# Mutational analysis of a minibinder against S-adenosylmethionine decarboxylase proenzyme

The target is S-adenosylmethionine decarboxylase proenzyme from Desulfobacterales.

Target sequence: MNSHEAVTQLNIDCYGCGGDLNNKDQIVRIAERAAKQVGATVLGSGSVSYPARGITAVVFLAESHILVSTYPEYRYAIVEIFMCNSQADPGECWTYLYDYLQPAQISINKEVHYVGNGNGLVLNKASRHIES

Starting binder sequence: DDDDDDDDMRRFLNFLFRRAMSIYPLSAGNGPSRESVALFREILNLIDELSEGSFDDVEARALLREIVRLIQRLYRLARQ

Modelled complex:
Amino acid sequence: MNSHEAVTQLNIDCYGCGGDLNNKDQIVRIAERAAKQVGATVLGSGSVSYPARGITAVVFLAESHILVSTYPEYRYAIVEIFMCNSQADPGECWTYLYDYLQPAQISINKEVHYVGNGNGLVLNKASRHIES
Amino acid sequence: DDDDDDDDMRRFLNFLFRRAMSIYPLSAGNGPSRESVALFREILNLIDELSEGSFDDVEARALLREIVRLIQRLYRLARQ
């Protein structure tokens, strides 16, 4: 009945990327800009370049983050946008990364989790949860 | 461009460590939950593995992604 906070996770495989997949500073700046443009506050960011090629970049927002891992040898990138809906729209964040990465094809997997105490949710008792 | 790669990974791991440390007291509330302790220990273990190990780039990417996801889970426990 009351509004429920939701968390959206976008996992985006980016194929045939035309953007520069090795420039960690630029990728961090794009991710930071994406977060700021959608009204989120950046709490911290960091990146690393791998010896051969590629980078990993992360921007932390309170309970949200943007993570980019690149594989220039395949023209491939993995983008993870984990966003509390009370902070921002993850789709808007994605457009900034899309414009930079310039993928020829993408595959998007979206998961939405409604934060709450379980009221109004149907839970299966026979769920097989092999946890790590 | 790659003459500082070891320093780059160390700086990134320190960044992740500081993020986890800044969250962990919040997740404790009136004392750390078993879940918070377990998550924090796992984060530190993975950071140690990366700082000590000689992982190839594929393995390093996977481990760094796991650390980030664990940090986010730790933050969500702190909100409870």

All structures and binding outcomes here are computed predictions, not assay measurements.

## 1. p.Asp5Glu/p.Phe15Tyr/p.Leu16Tyr

In binder helix 1, Asp5 grazes target Ser49, Tyr50 and Pro51. Phe15 covers target strand residues Gly44–Gly46, Val58 and Phe60, and Leu16 also meets Phe60. Of note, these mutations greatly weaken predicted affinity. No reliable pose emerges, and the starting design remains the current lead. The added hydroxyls may suit this nonpolar surface poorly.

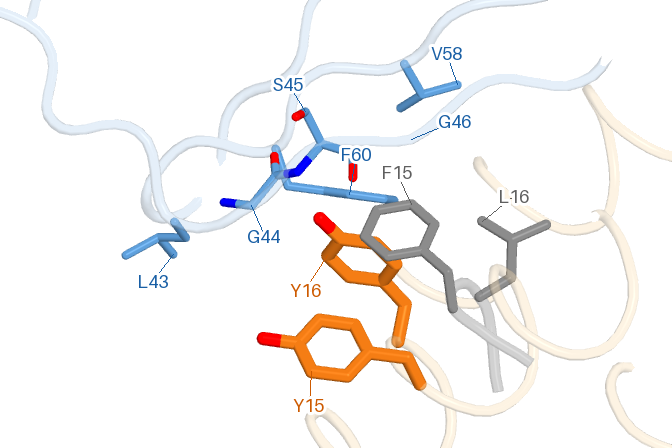
Binder p.Leu16Tyr and p.Phe15Tyr near target Gly44–Gly46, Val58 and Phe60, with old side chains gray, new ones orange and target residues blue. Dashes in these pictures mark polar contacts in a single prediction; the discussion ignores those that don't recur across predictions.

## 2. p.Leu64Lys/p.Arg76Ala

In binder helix 3, Leu64 rests against target loop residue Tyr50, and Arg76 against target Phe82. Introducing both mutations brings a steep decline in predicted binding. The binder's placement becomes uncertain, perhaps because lysine brings charge into a hydrophobic contact, though alanine's lost reach could also matter.

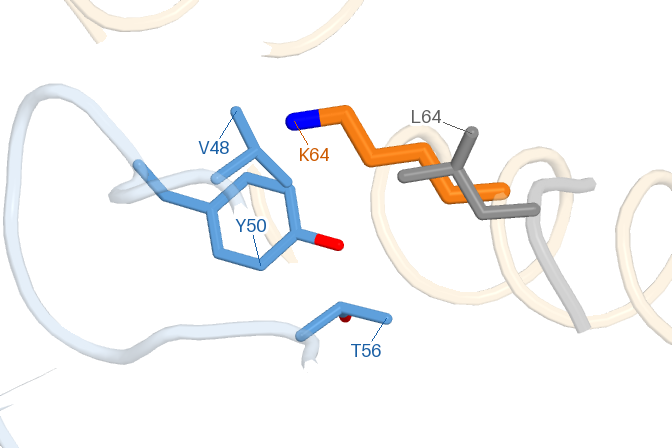
p.Leu64Lys, overlaid on the earlier pose, near target Val48, Tyr50 and Thr56.

## 3. p.Phe15Met/p.Arg65Glu/p.Arg79Thr

Binder Phe15 covers the target's glycine-rich strand. In helix 3, Arg65 touches target Leu67, while Arg79 pairs with target Glu5 and touches Glu63. Per the model, the combination probably lowers affinity sharply. No dependable pose remains. Losing a flat ring and replacing arginines near an acidic surface are both plausible causes.

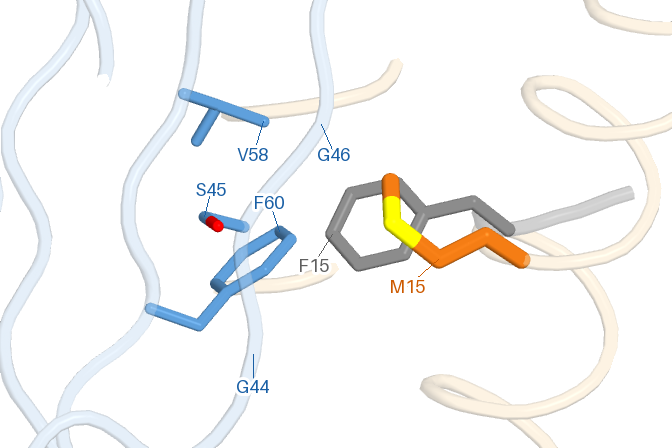
p.Phe15Met, overlaid on the earlier pose, near target Gly44–Gly46, Val58 and Phe60.

## 4. p.Ala60Phe

Binder Ala60, in helix 3, lies against target Tyr50. The p.Ala60Phe variant is expected to bind more weakly than the current lead. It cannot be placed with confidence, which suggests too little room for a ring here.

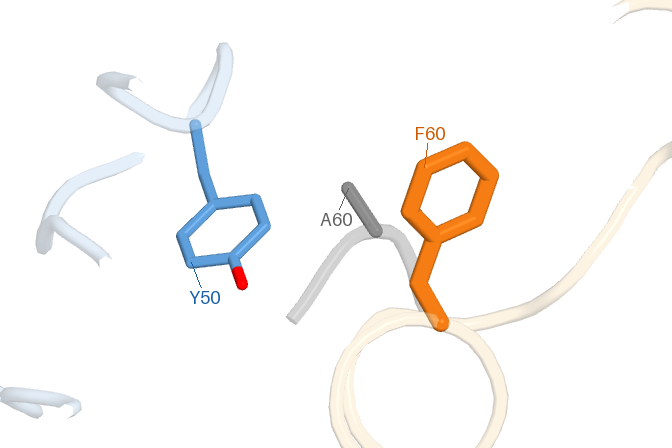
p.Ala60Phe beside target Tyr50.

## 5. p.Val68Gln

Binder Val68, in helix 3, sits among target strand residues Val58, Phe60, His65 and Leu67. When p.Val68Gln is examined, predicted binding is greatly diminished. No convincing pose forms. This largely hydrophobic site probably cannot satisfy the hydrogen bonds of a longer, polar amide.

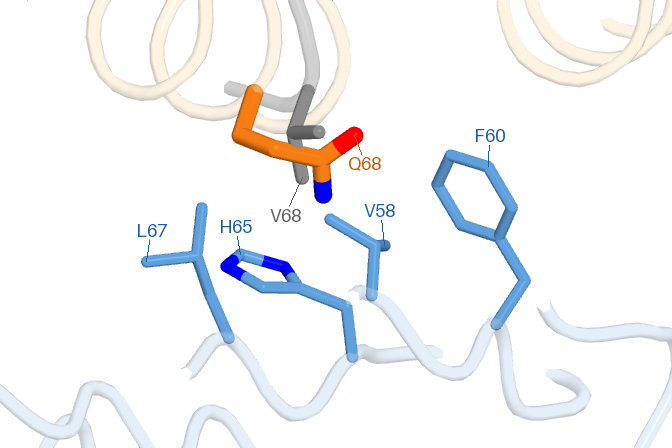
p.Val68Gln among target Val58, Phe60, His65 and Leu67.

## 6. p.Arg61Asn/p.Arg65Lys

Binder Arg61, in helix 3, lies against target Tyr50 and Tyr71 and hydrogen-bonds to the backbone of Arg53 and Thr70. Binder Arg65 touches target Leu67. Together, the mutations make the binder bind worse in the prediction. The pose is unresolved; asparagine may be too short to replace arginine's contacts, although lysine's contribution is unknown.

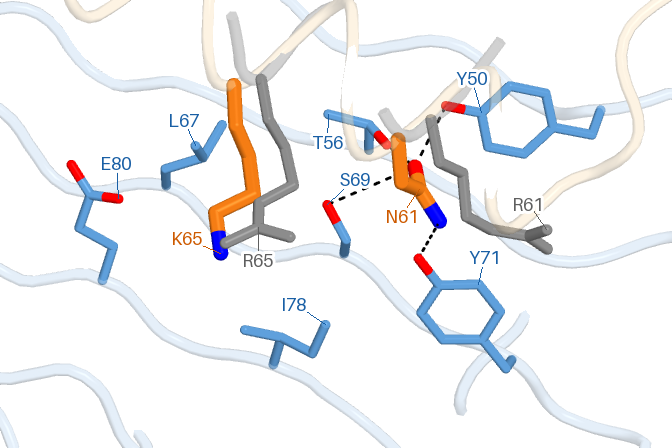
p.Arg61Asn and p.Arg65Lys near target Tyr50, Leu67, Tyr71 and Glu80.

## 7. p.Asp5Trp/p.Phe15Ser/p.Val68Trp

Binder Asp5 skims target Ser49–Pro51, while Phe15 and Val68 both contact target Val58 and Phe60. Notably, the combination severely weakens predicted affinity. There is no trustworthy pose. Serine could leave the strand uncovered, and tryptophan could overfill the space that valine occupies.

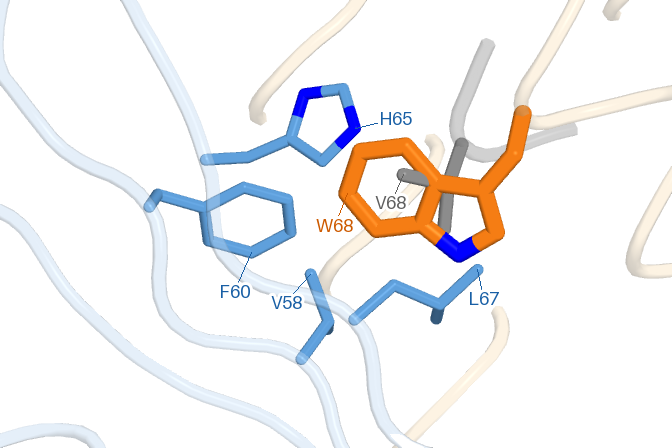
p.Val68Trp among target Val58, Phe60, His65 and Leu67.

## 8. p.Leu16Lys

Binder Leu16 leans on target Phe60. Introduce p.Leu16Lys and the result is a large decline in modelled binding. The complex has no well-defined arrangement, probably because a charged amine is costly to bury beside the aromatic ring.

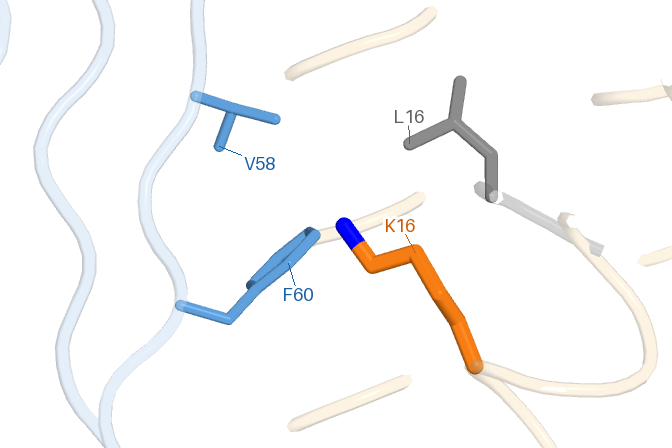
p.Leu16Lys, overlaid on the earlier pose, near target Val58 and Phe60.

## 9. p.Asp5Tyr

Binder Asp5 makes only glancing contact with target Ser49, Tyr50 and Pro51. According to the model, p.Asp5Tyr probably boosts affinity, and this design becomes the current lead. Tyr5 now packs against those same residues. Its ring likely offers the target's tyrosine and proline a broad surface that aspartate lacks.

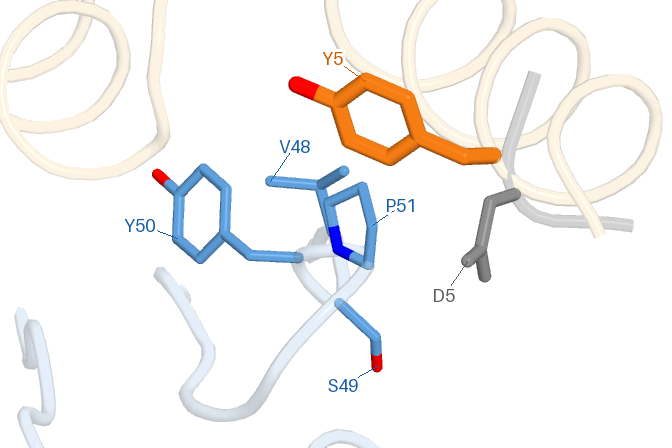
p.Asp5Tyr beside target Val48, Ser49, Tyr50 and Pro51.

## 10. p.Tyr5Trp/p.Arg61Gln

Binder Tyr5 covers target Ser49–Pro51, and Arg61 bonds to the backbone of target Arg53 and Thr70. This variant is expected to show weaker binding than the current lead. Trp5 hydrogen-bonds to the target's Ser49 backbone. Gln61 keeps the Thr70 bond and adds bonds to target Tyr71 and the Ile55 backbone, but loses Arg53. That loop contact may matter, yet the contacts do not clearly explain the decline.

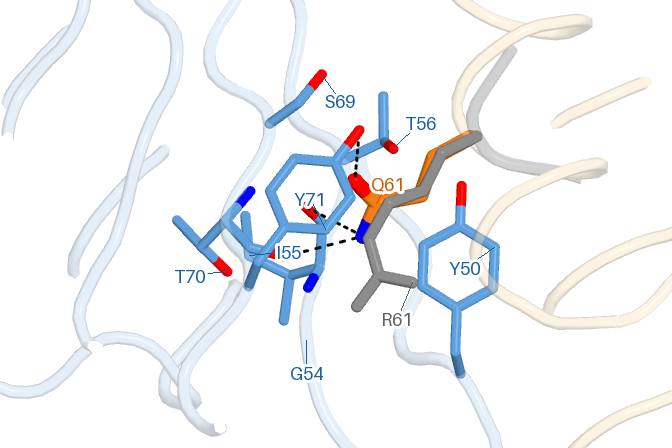
p.Arg61Gln near target Tyr50, Ile55, Thr70 and Tyr71.

## 11. p.Arg19Phe/p.Arg65Leu/p.Arg76Gln

Binder Arg19, in helix 1, touches target Phe60 and bonds to the Ala62 backbone. Arg65 meets target Leu67, and Arg76 now only brushes target Phe82. With these mutations, predicted binding is enhanced, and all are carried into the current lead. Phe19 packs against target Leu43 and Phe60, Leu65 retains Leu67, and Gln76 bonds to the target's Glu63 backbone. Better hydrophobic matching and the new bond may both contribute.

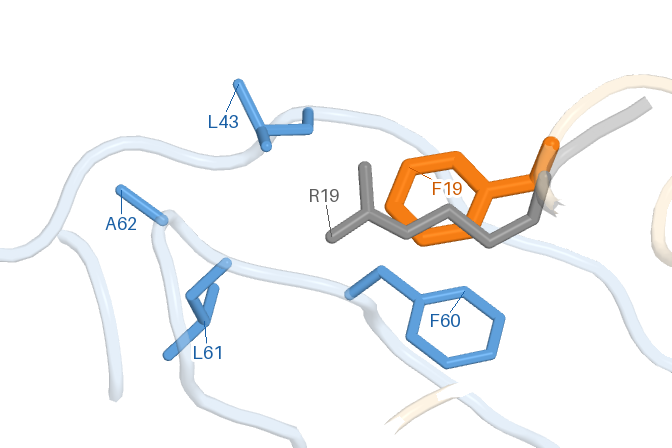
p.Arg19Phe near target Leu43, Phe60, Leu61 and Ala62.

## 12. p.Asp8Glu/p.Leu64Tyr

Binder Asp8, in helix 1, forms a salt bridge with Lys24 on a target helix, touches Val48 and bonds to the Ser49 backbone. Binder Leu64 now rests on target Thr56. The pair makes the binder a worse predicted partner. Glu8 keeps its polar contacts, but it and binder Met9 lose target Val48. Tyr64 meets target Val48 and Tyr50 instead of Thr56. The larger side chains may disturb the local fit.

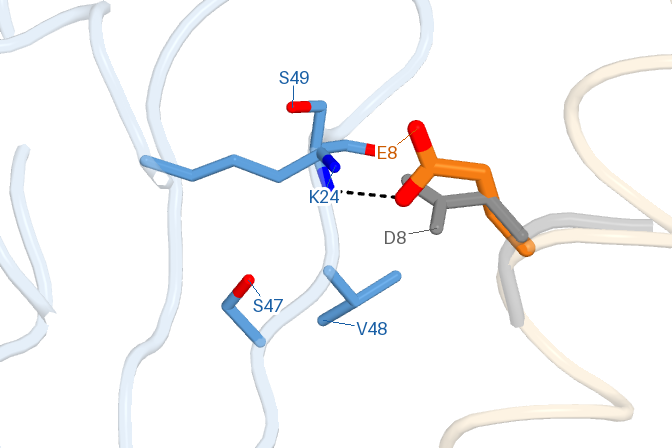
p.Asp8Glu near target Lys24, Val48 and Ser49.

## 13. p.Asp8Glu/p.Leu16Tyr/p.Arg69Ile

Binder Asp8 pairs with target Lys24, Leu16 touches target Phe60, and Arg69, in helix 3, pairs with target Glu80. These mutations, it should be noted, weaken predicted affinity. Both salt bridges disappear, although Tyr16 reaches target Val58 as well as Phe60. Binder Phe12, Val68 and Gln76 also lose contacts with target Val48, Val58 and Glu63, respectively. Lost charge pairing and looser packing probably outweigh the gain.

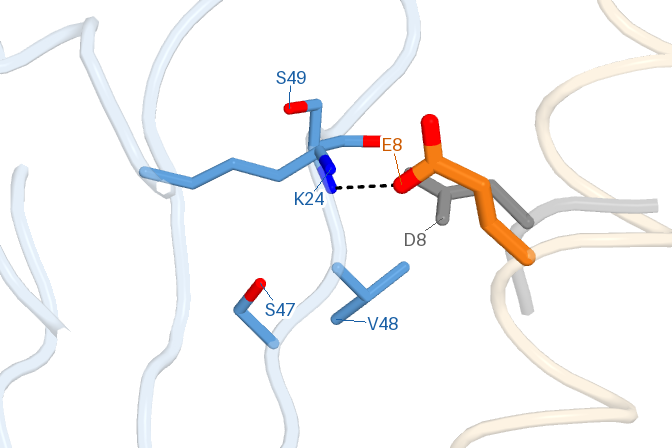
p.Asp8Glu with target Lys24 and Ser47–Ser49.

## 14. p.Phe12Val/p.Phe15Leu/p.Asp57Glu

Binder Phe12, in helix 1, spans target Gly46–Val48, Thr56 and Val58, next to Phe15 on the glycine-rich strand. Asp57, in helix 3, touches target Tyr50. Introducing the mutations produces a large decline in computed binding. Val12 loses target Thr56 and Val58, and Leu15 loses Gly46 and Val58. Glu57 gains target Pro51 and a backbone bond to Ala52, while binder Gln72 and Tyr75 lose contacts around target Ala62–Ser64. Smaller side chains probably cannot cover the sheet as the rings do.

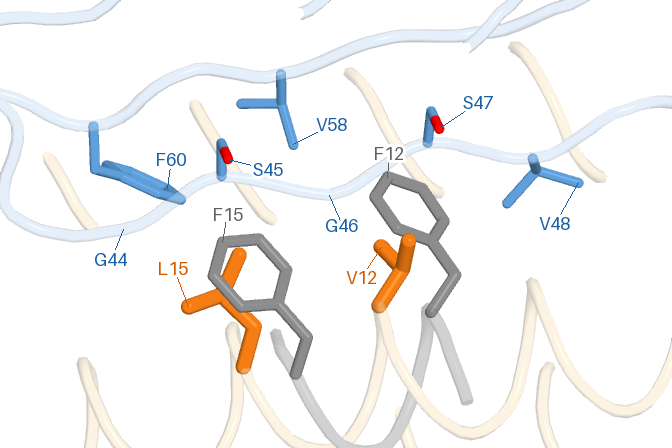
p.Phe15Leu and p.Phe12Val over target Gly44–Val48, Val58 and Phe60.

## 15. p.Tyr5Phe/p.Phe19Gln/p.Tyr75Val

Binder Tyr5 covers target Val48–Pro51, Phe19 meets target Leu43 and Phe60, and Tyr75, in helix 3, meets target Ala62 and Glu63. Per the model, affinity probably changes little, so the current lead stands. Phe5 keeps its contacts, suggesting that the hydroxyl is dispensable. Gln19 loses target Leu43 and Val75 loses Ala62, seemingly at little cost, though opposing effects could cancel.

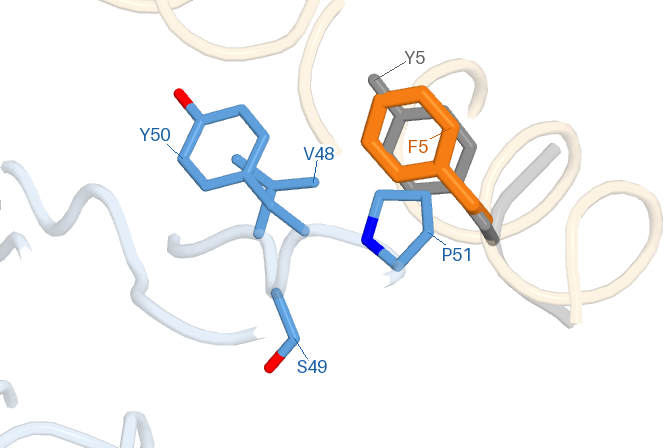
p.Tyr5Phe beside target Val48–Pro51.

## 16. p.Phe19Met/p.Leu65Glu/p.Arg79Lys

Binder Phe19 contacts target Leu43 and Phe60, Leu65 contacts target Leu67, and Arg79 now pairs with target Glu63. The variant is expected to bind less strongly than the current lead. Met19 loses Leu43, Glu65 and Lys79 keep their partners, and binder Leu64 shifts from target Thr56 to Tyr50. Since design 15 tolerates losing Leu43, the likelier liability is glutamate beside target Leu67 and near Glu80.

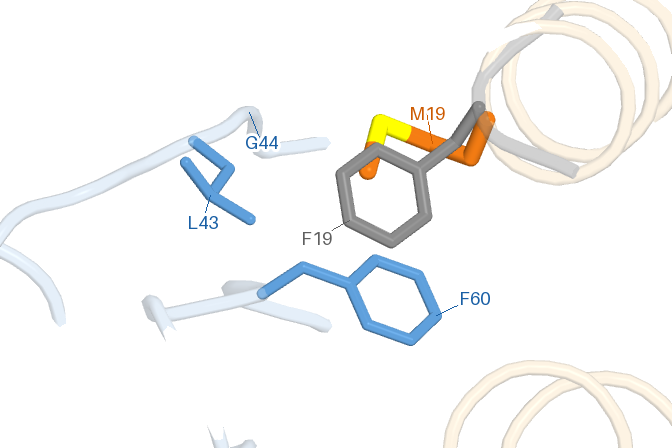
p.Phe19Met near target Leu43, Gly44 and Phe60, with the old binder overlaid on the new pose.

## 17. p.Val58Glu/p.Gln72Thr

In binder helix 3, Val58 has no persistent target contact. Gln72 touches target Ser64, His65 and Phe82, bonding to His65 and the Glu63 backbone. Predicted binding is essentially unaffected by the pair, and neither mutation is retained. Glu58 bonds to target Tyr71. Thr72 keeps the His65 bond but, like binder Gln76, now packs against target Glu63, giving up its own backbone bond. Gains and losses may balance.

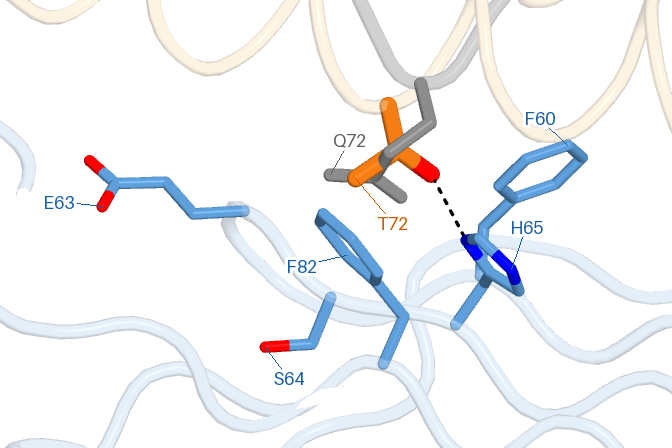
p.Gln72Thr near target Glu63, Ser64, His65 and Phe82.

## 18. p.Phe12Trp/p.Leu16Ile/p.Leu65Glu

Binder Phe12 spans target Gly46–Val48, Thr56 and Val58, while Leu16 and Leu65 touch target Phe60 and Leu67, respectively. The mutations make the binder bind far worse in the model. No credible pose is found. Tryptophan's bulk, isoleucine's branching and glutamate's charge could each be responsible.

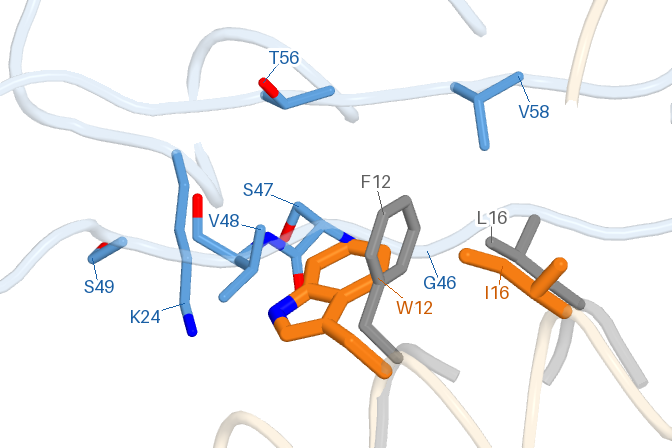
p.Phe12Trp and p.Leu16Ile, overlaid on the earlier pose, near target Gly46–Ser49, Thr56 and Val58.

## 19. p.Gln72Thr/p.Tyr75Gln

Binder Gln72 bonds to target His65 and the Glu63 backbone, and Tyr75 rests on target loop residues Ala62 and Glu63. Note that the pair improves predicted affinity, giving a new current lead. Thr72 keeps the His65 bond, and Gln75 bonds to the backbone of target Leu61 and Glu63. Binder Arg61 and Gln76 gain packing against target Ser69 and Glu63, respectively. Design 17 also contains Thr72, which points to the Gln75 amide satisfying exposed backbone, but neither mutation is tested alone.

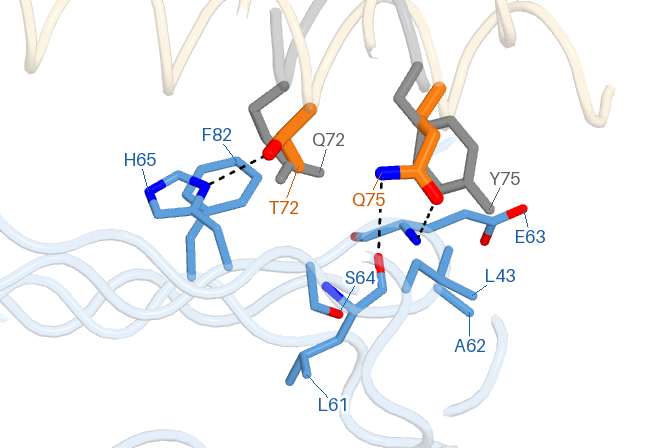
p.Gln72Thr and p.Tyr75Gln near target Leu61–His65 and Phe82.

## The final design and the target's preferences

Design 19 is the best overall, with a confidently modelled interface and far better predicted binding than the start. It carries p.Asp5Tyr/p.Arg19Phe/p.Arg65Leu/p.Gln72Thr/p.Tyr75Gln/p.Arg76Gln.

Final binder sequence: DDDDYDDDMRRFLNFLFRFAMSIYPLSAGNGPSRESVALFREILNLIDELSEGSFDDVEARALLLEIVRLITRLQQLARQ

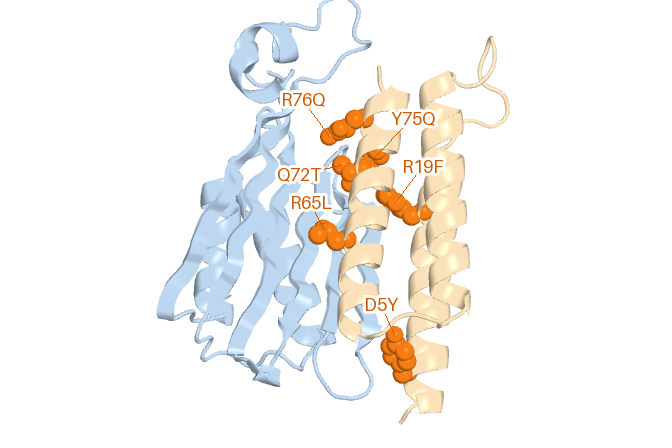
The final complex, with the target pale blue, the binder pale orange and side chains that differ from the start as orange spheres.

The predictions favor a closely fitted hydrophobic center over the target's sheet. Binder Phe12 and Phe15 supply flat rings for the Gly44–Val48 strand, while Leu16 and compact Val68 meet target Phe60. Binder Phe19, Leu64 and Leu65 extend this surface, with position 19 apparently more tolerant. At the target's Tyr50–Pro51 loop, they favor tyrosine, or probably phenylalanine, at binder position 5 and a small residue at 60.

Around the rim, the predictions favor specific polar partners: binder Asp8 for target Lys24, Arg69 for Glu80, Arg79 for Glu63, and Arg61 for the Arg53 and Thr70 backbone. Binder Thr72, Gln75 and Gln76 suit the target's Leu61–His65 turn.

Single mutations argue against lysine at binder position 16, glutamine at 68 and phenylalanine at 60. Combined mutations argue, less directly, against resizing Phe12 or Phe15, lengthening Asp8, shortening Arg61 or placing an acid at 65.